# Nanobody design review: a helix-turn-helix transcriptional regulator

The target is a helix-turn-helix transcriptional regulator from Alphaproteobacteria, or possibly one domain of it. The site of interest is a mostly helical surface.

Target sequence: MELTQELCKAARGLKQWSVKELAEASGLSVDTLRSFESGRTKRLSVGNQNAAVTAFEAAGIEFIPENGGGAGVRFSERGVDGQ

Starting nanobody (VHH): QVQLVESGGGSVQAGGSLRLSCAASGYSLYDYWVGWFRQAPGKEREGVAALLAKLGATYYADSVKGRFTVSLDNAKNTVYLQMNSLKPEDTALYYCAATDKSIVHQLDPSKYDYWGQGTQVTVSA

This is the structural model for those sequences.
């Protein structure tokens, strides 16, 4: 599954994270994330994409690939920690 | 300087549970990456779990996912590692570590600046 700028913004919205907070969680630079979300950089590198996705997953976000519907993002579990 | 003191280690039979504590003095761990690491005799130190409480971010090694949970009691400035369904291969000296730096590999021990002395966990078959 590819992390698009739209999915990244949506995931940040669910967490109410700033770009700086995503940078702190993922280890990516603020400039890298801003360039990606503004569209100046069309795609994150595989390594940077993995870092961002892993940070969101660590914070309770799940990415949903296309499977009969479009790609999406949601909270991974409601009121239940990693089982 | 951040000073970290681990406690809660001990001996338990396989399938049992232990809770490790990492208490900090001087600085709030809420803003720090806090990691749990372990080292078995003859092996390299490996990351077990990590937490950045202010962002609600947790990381776990694949070998402990679903069995271990890291958390912070902010009022006590103490990070816990709840270890359930323990296995003999979990036997190790467990360390907590902390850093206030941004890090890319949250389970990499070389990324952490402050370390406790370790607490022994022994799991018998």
């Amino acid at each position: 599954m590819e992390l698009t700028q739209e999915l990244c913004k949506a995931a940040r919205g669910l967490k109410q994270w700033s770009v700086k907070e995503l940078a702190e969680a993922s280890g990516l630079s603020v400039d890298t994330l801003r360039s990606f979300e503004s569209g100046r950089t069309k795609r994150l590198s595989v390594g940077n994409q993995n870092a961002a996705v892993t940070a969101f997953e660590a914070a309770g976000i799940e990415f949903i690939p296309e499977n009969g519907g479009g790609a999406g993002v949601r909270f991974s579990e409601r009121g239940v920690d990693g089982q | 300087q951040v000073q970290l003191v681990e406690s809660g280690g001990g001996s338990v039979q396989a399938g049992g549970s232990l809770r490790l504590s990492c208490a900090a003095s001087g600085y709030s761990l809420y803003d720090y990456w806090v990691g749990w690491f372990r080292q078995a005799p003859g092996k390299e130190r490996e990351g077990v779990a990590a937490l950045l409480a202010k962002l609600g971010a947790t990381y776990y090694a694949d070998s402990v996912k679903g069995r271990f949970t890291v958390s912070l009691d902010n009022a006590k400035n103490t990070v816990y590692l709840q270890m359930n369904s323990l296995k003999p291969e979990d036997t190790a000296l467990y360390y907590c570590a902390a850093t206030d730096k941004s890090i890319v590999h949250q389970l990499d021990p070389s990324k952490y600046d402050y370390w406790g002395q370790g607490t022994q966990v022994t799991v018998s078959a």

The site comprises target K15, E21, E24, A25, S26, T54, A55, A58 and A59 in helices, and W17 and G27 in loops. Nanobody residues are numbered sequentially, not by an antibody scheme. All structures and binding effects here are computed, and none has been measured.

Each round mutates the current lead, meaning the best design so far. At first this is the starting nanobody, which has no reliably predicted position on the target.

## The CDR2 and CDR3 loops

Round 1, A57R+T58I+Y59V, is predicted to impair binding. CDR2 gains a long, charged side chain and loses an aromatic ring. Neither version docks convincingly, so contacts cannot explain the result.

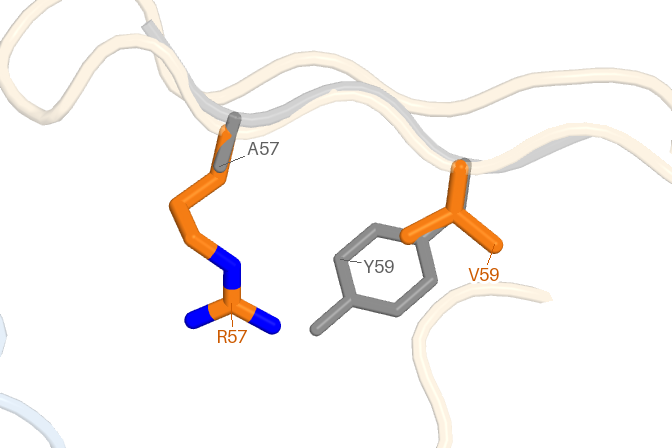
A57R and Y59V, with the old binder overlaid on the new pose; old side chains are gray, new ones orange and target residues blue, though none is near enough to appear here. The close-ups each come from a single predicted structure, whose polar contacts are dashed; some don't hold up in repeat predictions, and the text doesn't count them.

In round 2, Y59N+S102D is predicted to impair binding too. It replaces the CDR2 ring with a small amide and puts an acid in CDR3, and the pose remains uncertain.

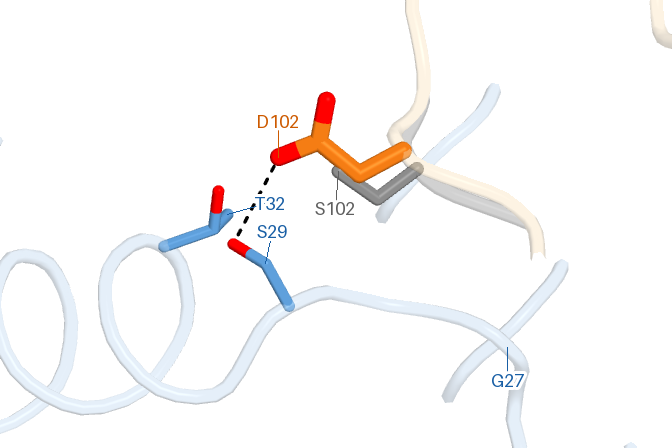
S102D near target G27, S29 and T32, with the old binder overlaid on the new pose.

Round 3 tries L55A+S102R, which is predicted to impair binding. Trimming the CDR2 leucine removes hydrophobic surface, while CDR3 gains a positive charge. Without a dependable pose, the cause is unclear.

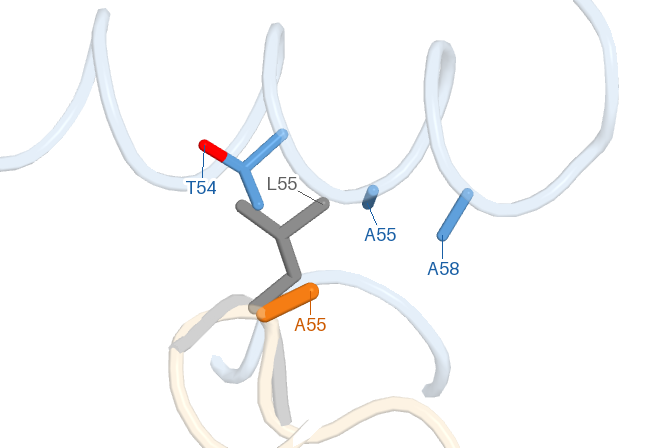
L55A near target T54, A55 and A58, with the old binder overlaid on the new pose.

A57P+Y59T, in round 4, is predicted to impair binding. Proline restricts the CDR2 backbone and threonine offers less surface than tyrosine, but no trustworthy contacts show whether either matters.

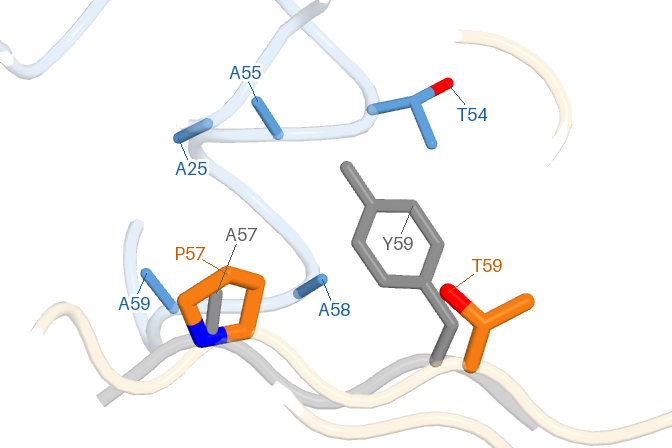
A57P and Y59T with target A25, T54, A55, A58 and A59.

Round 5 brings L55E+Y59H, also predicted to impair binding. Both mutations make CDR2 more polar, and the nanobody still finds no definite position.

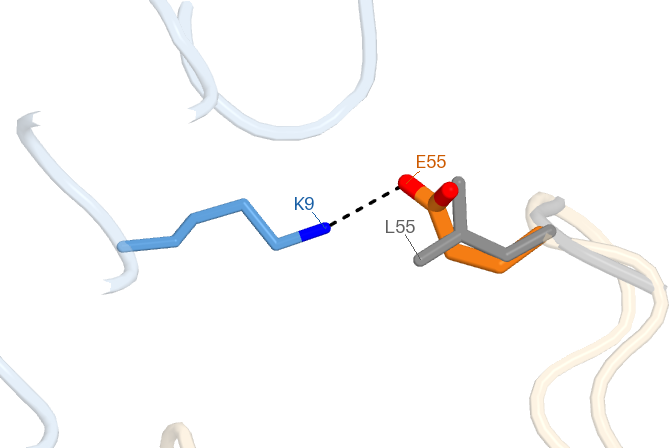
L55E near target K9, with the old binder overlaid on the new pose.

The round 6 pair, K54H+L55S, is predicted to impair binding. CDR2 gives up a full positive charge and the hydrophobic side chain beside it, again without a pose to interpret.

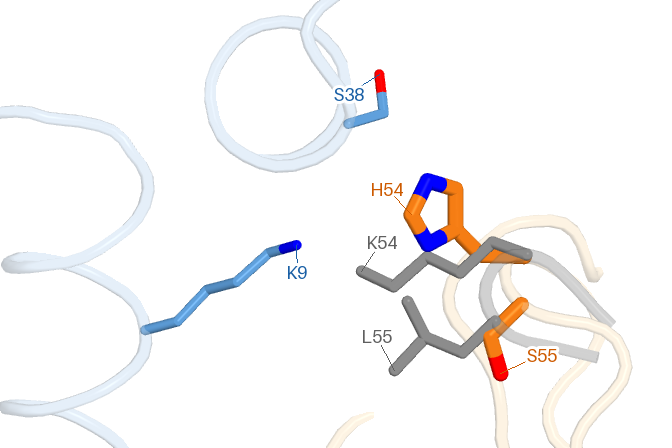
K54H and L55S near target K9 and S38, with the old binder overlaid on the new pose.

In round 7, L55M+Y59K is predicted to impair binding. Methionine keeps position 55 hydrophobic, whereas lysine swaps a ring for a flexible, charged chain. Placement remains too uncertain to explain the loss.

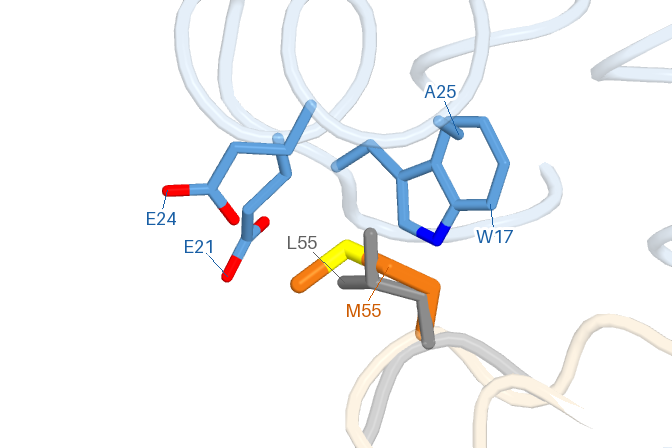
L55M with target W17, E21, E24 and A25.

L55I+S102W, in round 8, is predicted to impair binding. Shifting a side-chain branch in CDR2 and adding a large aromatic to CDR3 does not settle the nanobody on a site.

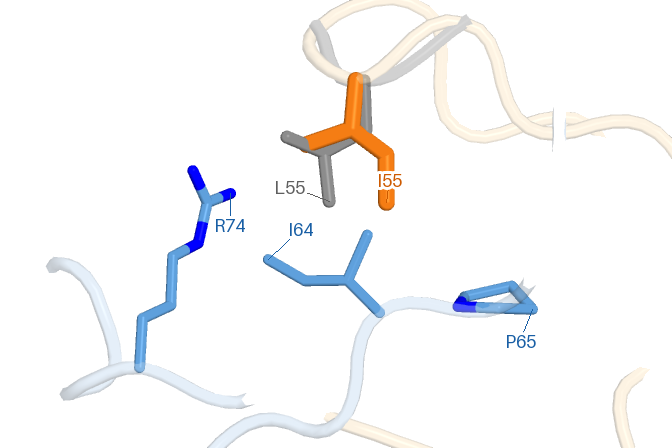
L55I near target I64, P65 and R74, with the old binder overlaid on the new pose.

Round 9 tests G56W+V104W, which is predicted to impair binding. Each loop gains a bulky tryptophan, with no reliable interface to show for it. The starting nanobody remains the current lead.

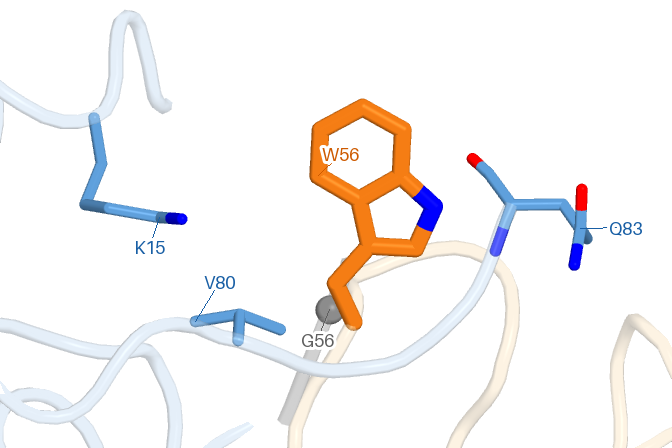
G56W with target K15, V80 and Q83.

## CDR2 and the surface around target W17 and A58

In round 10, A57V+Y59F is predicted to improve binding, and the variant becomes the current lead. A well-defined pose appears, with binder V57 against target W17, A58 and A59, and binder F59 resting on target T54 and A58. Alanines leave a shallow, nonpolar helix face that plausibly suits a valine and a flat ring. Since the mutations arrive together, neither can take sole credit.

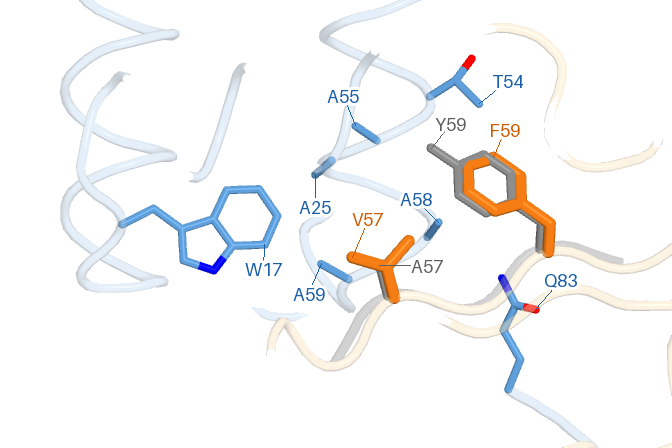
A57V and Y59F with target W17, A25, T54, A55, A58 and A59.

Round 11, L55V+V104Q, is predicted to leave binding about the same and is not carried forward. Binder V55 touches target W17, E21 and A25, as the leucine does. In CDR3, Q104 keeps the contact with target G27 and adds a hydrogen bond to the target S26 backbone, but binder Q106 loses its bond to the target A25 backbone. The gain and loss may cancel.

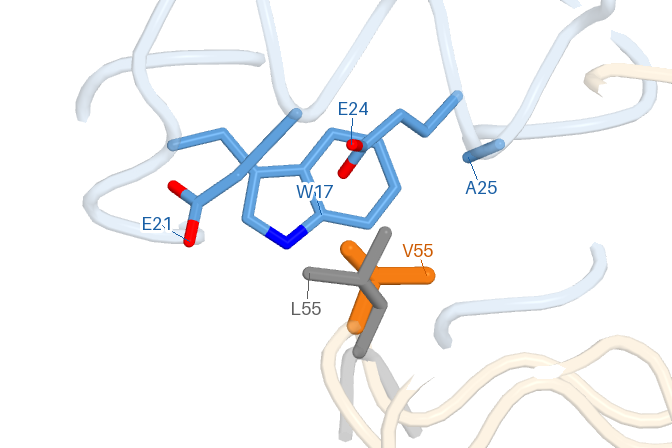
L55V with target W17, E21, E24 and A25.

Round 12 combines T58I+F59Y+K111E and is predicted to improve binding greatly. All three mutations enter the current lead. The restored Y59 still lies on target T54 and A58, and now hydrogen bonds to the target A25 backbone, presumably through its hydroxyl. Binder position 58 keeps its backbone-to-backbone hydrogen bond with target A58, while CDR3 position 111 makes no lasting contact before or after.

Elsewhere, binder S102 gains contact with target E24, and binder I103 with target A23 and G27. Binder L55 lets go of target A25, and binder V104 of target G27. A tyrosine bridging two helices is an attractive explanation for the gain, but its effect is not isolated.

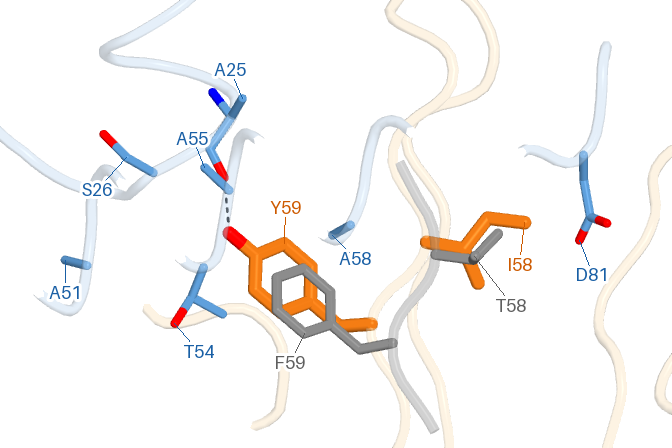
T58I and F59Y with target A25, S26, T54, A55 and A58.

V57P+I58T, in round 13, is predicted to impair binding severely and is dropped. In the current lead, V57 sits against target W17 and A58, and I58 pairs with the target A58 backbone. The variant has no dependable pose at all. Threonine supports that backbone bond in the round 10 design, so distortion by proline seems the likelier cause, though I58T may contribute.

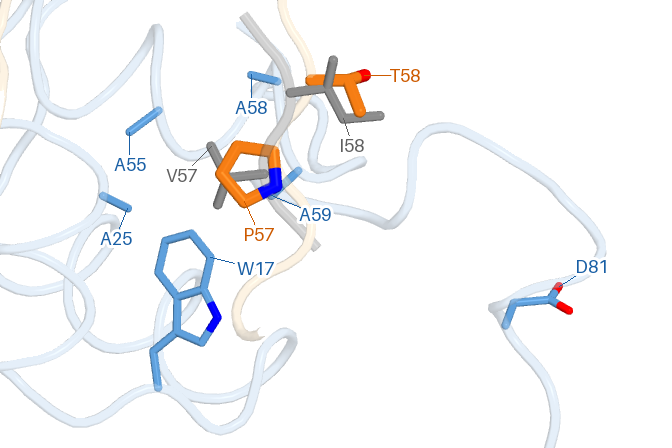
V57P and I58T with target W17, A25, A55, A58 and A59.

## The three CDRs around target E24 to G27

In round 14, S28T+W33Y is predicted to impair binding sharply. Within CDR1, position 28 has no stable target contact either way, while Y33 trades the tryptophan's packing on target A25 for a hydrogen bond to its backbone. Binder Y59 loses its own bond to that backbone, and binder V57 and S102 lose contact with target A58 and E24, respectively. Renewed contacts from binder L55 to target A25 and binder V104 to target G27 do not compensate. The two tyrosines may be competing for one backbone group.

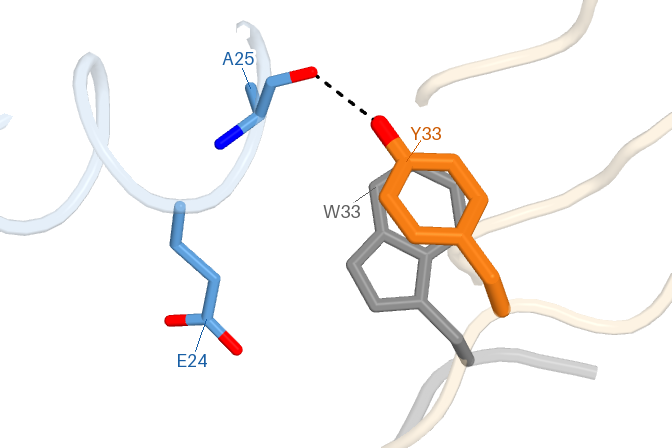
W33Y with target E24 and A25.

Round 15 introduces V57R+S102N, which is predicted to impair binding heavily. Binder V57 had covered target W17 and A58, and binder S102 had touched target E24, but the variant cannot be placed reliably. Arginine is plausibly too long and polar for that nonpolar patch, consistent with round 1, although it is never tested alone.

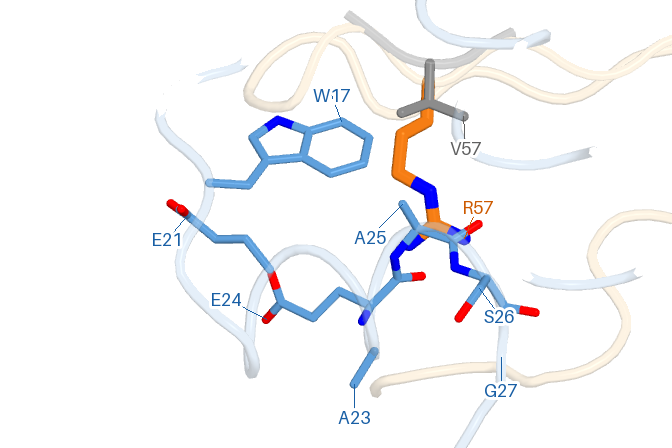
V57R overlaid on the earlier design's pose, with target W17, E21, E24 and A25.

K54I+I103W, in round 16, is predicted to impair binding severely. Isoleucine cannot form the salt bridge that binder K54 makes with target E24, and tryptophan may be too large where binder I103 meets target A23, E24 and G27. Either could explain why the pose becomes uncertain. The round 12 design remains the current lead.

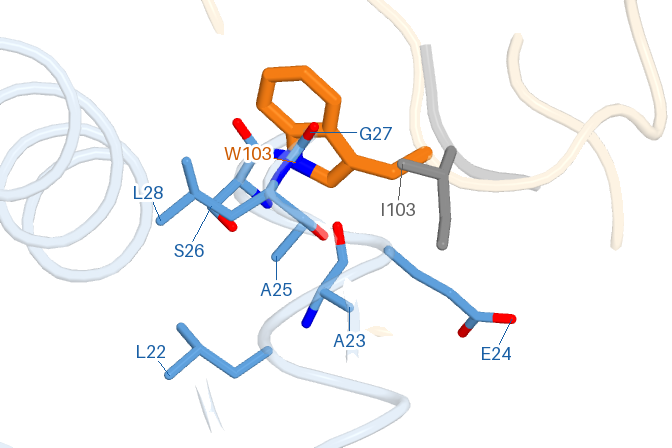
I103W overlaid on the earlier design's pose, with target L22 through L28.

Round 17, V104T+D113K, is predicted to improve binding, and both CDR3 mutations join the current lead. Where valine only grazes target G27, threonine grazes S26 and G27, and binder position 113 has no persistent contact in either form. Binder L52 and L55 gain packing on target E24, while binder S102 loses it and binder I103 loosens from target A23 and G27. CDR2 may be seating more snugly, but the mutated residues' own contacts do not explain the gain.

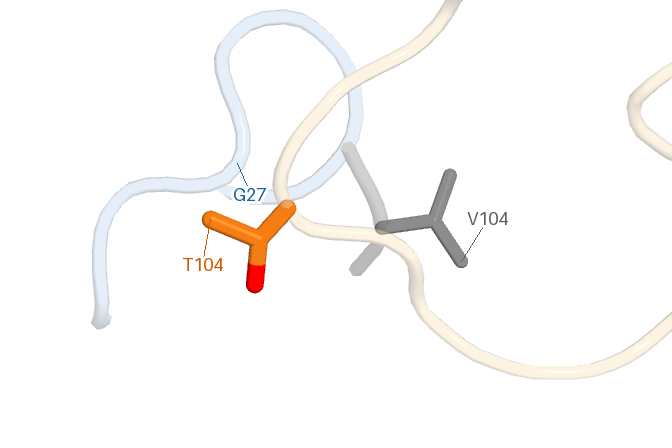
V104T with target G27.

In round 18, G56Y+Y59G+I103V is predicted to impair binding greatly and is not kept. Binder Y59 had bonded to the target A25 backbone and covered target T54, A55 and A58, whereas glycine merely brushes A58. Binder position 56 exchanges faint contact with target A58 and A59 for packing on target G82, and binder V103 only skims target A25 to G27.

The pose shifts: binder L55 regains target A25, but binder L52 leaves target E24 and binder Q106 loses its bonds to the target A25 and S26 backbone. Removing the tyrosine is the likeliest cause, though the other mutations may share the blame.

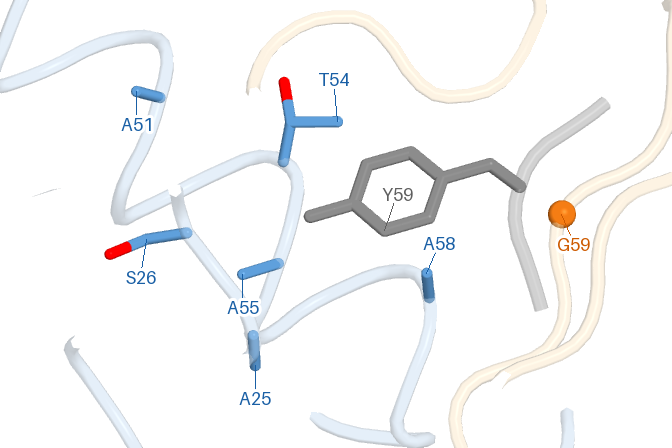
Y59G with target A25, S26, T54, A55 and A58.

Round 19 pairs W33Y+I58T, which is predicted to impair binding sharply and is discarded. Binder Y33 again replaces packing on target A25 with a bond to its backbone, and binder T58 keeps the backbone pairing with target A58. Binder L55 and V57 gain contact with target A25 and A59, respectively, but binder Y59 loses target A55 and binder Q106 loses its bond to target S26.

This time Y59 keeps its hydrogen bond, so competition between tyrosines cannot explain both W33Y results. Loss of the broad tryptophan surface fits both, although each round includes a second mutation.

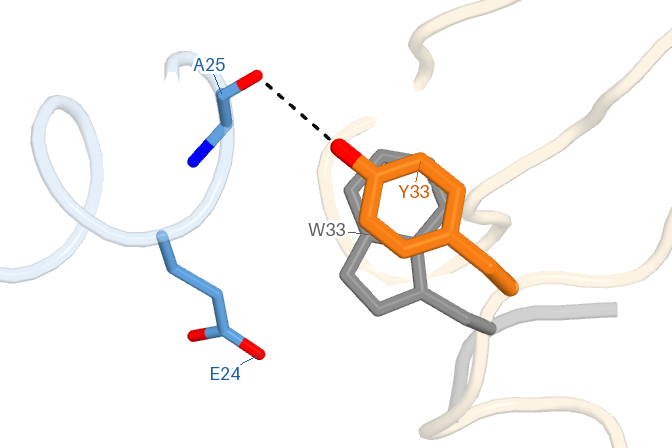
W33Y beside target E24 and A25.

## The interface as a whole

The best design is the round 17 lead, which carries A57V+T58I+V104T+K111E+D113K and is predicted to bind far better than the starting nanobody.

Final sequence: QVQLVESGGGSVQAGGSLRLSCAASGYSLYDYWVGWFRQAPGKEREGVAALLAKLGVIYYADSVKGRFTVSLDNAKNTVYLQMNSLKPEDTALYYCAATDKSITHQLDPSEYKYWGQGTQVTVSA

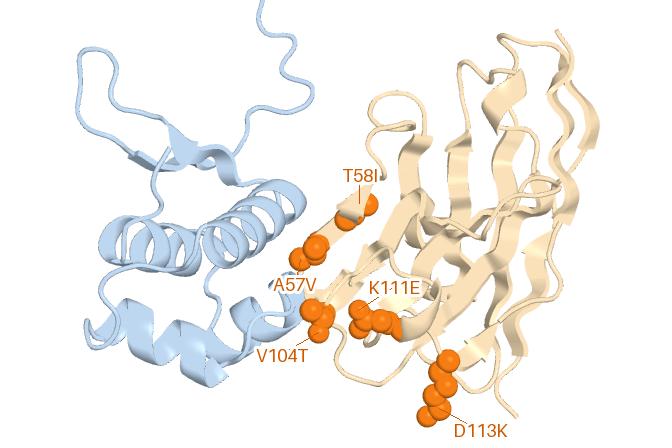
The final complex, with the target pale blue, the binder pale orange and side chains that differ from the start as orange spheres.

The predictions favor an interface carried mainly by CDR2. Binder position 57 suits a compact hydrophobic residue such as valine against target W17 and A58. Position 58 pairs with the target A58 backbone, and the best designs have isoleucine there. Position 59 suits tyrosine, which can cover target T54, A55 and A58 while bonding to the target A25 backbone.

On the other helix, the favored design keeps a positive K54 opposite target E24, with nonpolar L52 against the same residue and L55 across target W17, E21 and E24. Valine at 55 appears tolerated. The binder's large aromatic W33 lies on target A25, and its polar Q106 bonds to the backbone of target A25 and S26 at the helix end.

The predictions disfavor variants with proline or arginine at binder position 57, small or charged residues at 59, tyrosine at 33, replacement of K54, or added tryptophans at 102 to 104. Each comes with other mutations, so these are patterns and not isolated effects. Overall, the models favor preserving close packing on the alanine-rich surface together with the existing backbone hydrogen bonds, and a new hydrogen bond brings no predicted benefit when it displaces them.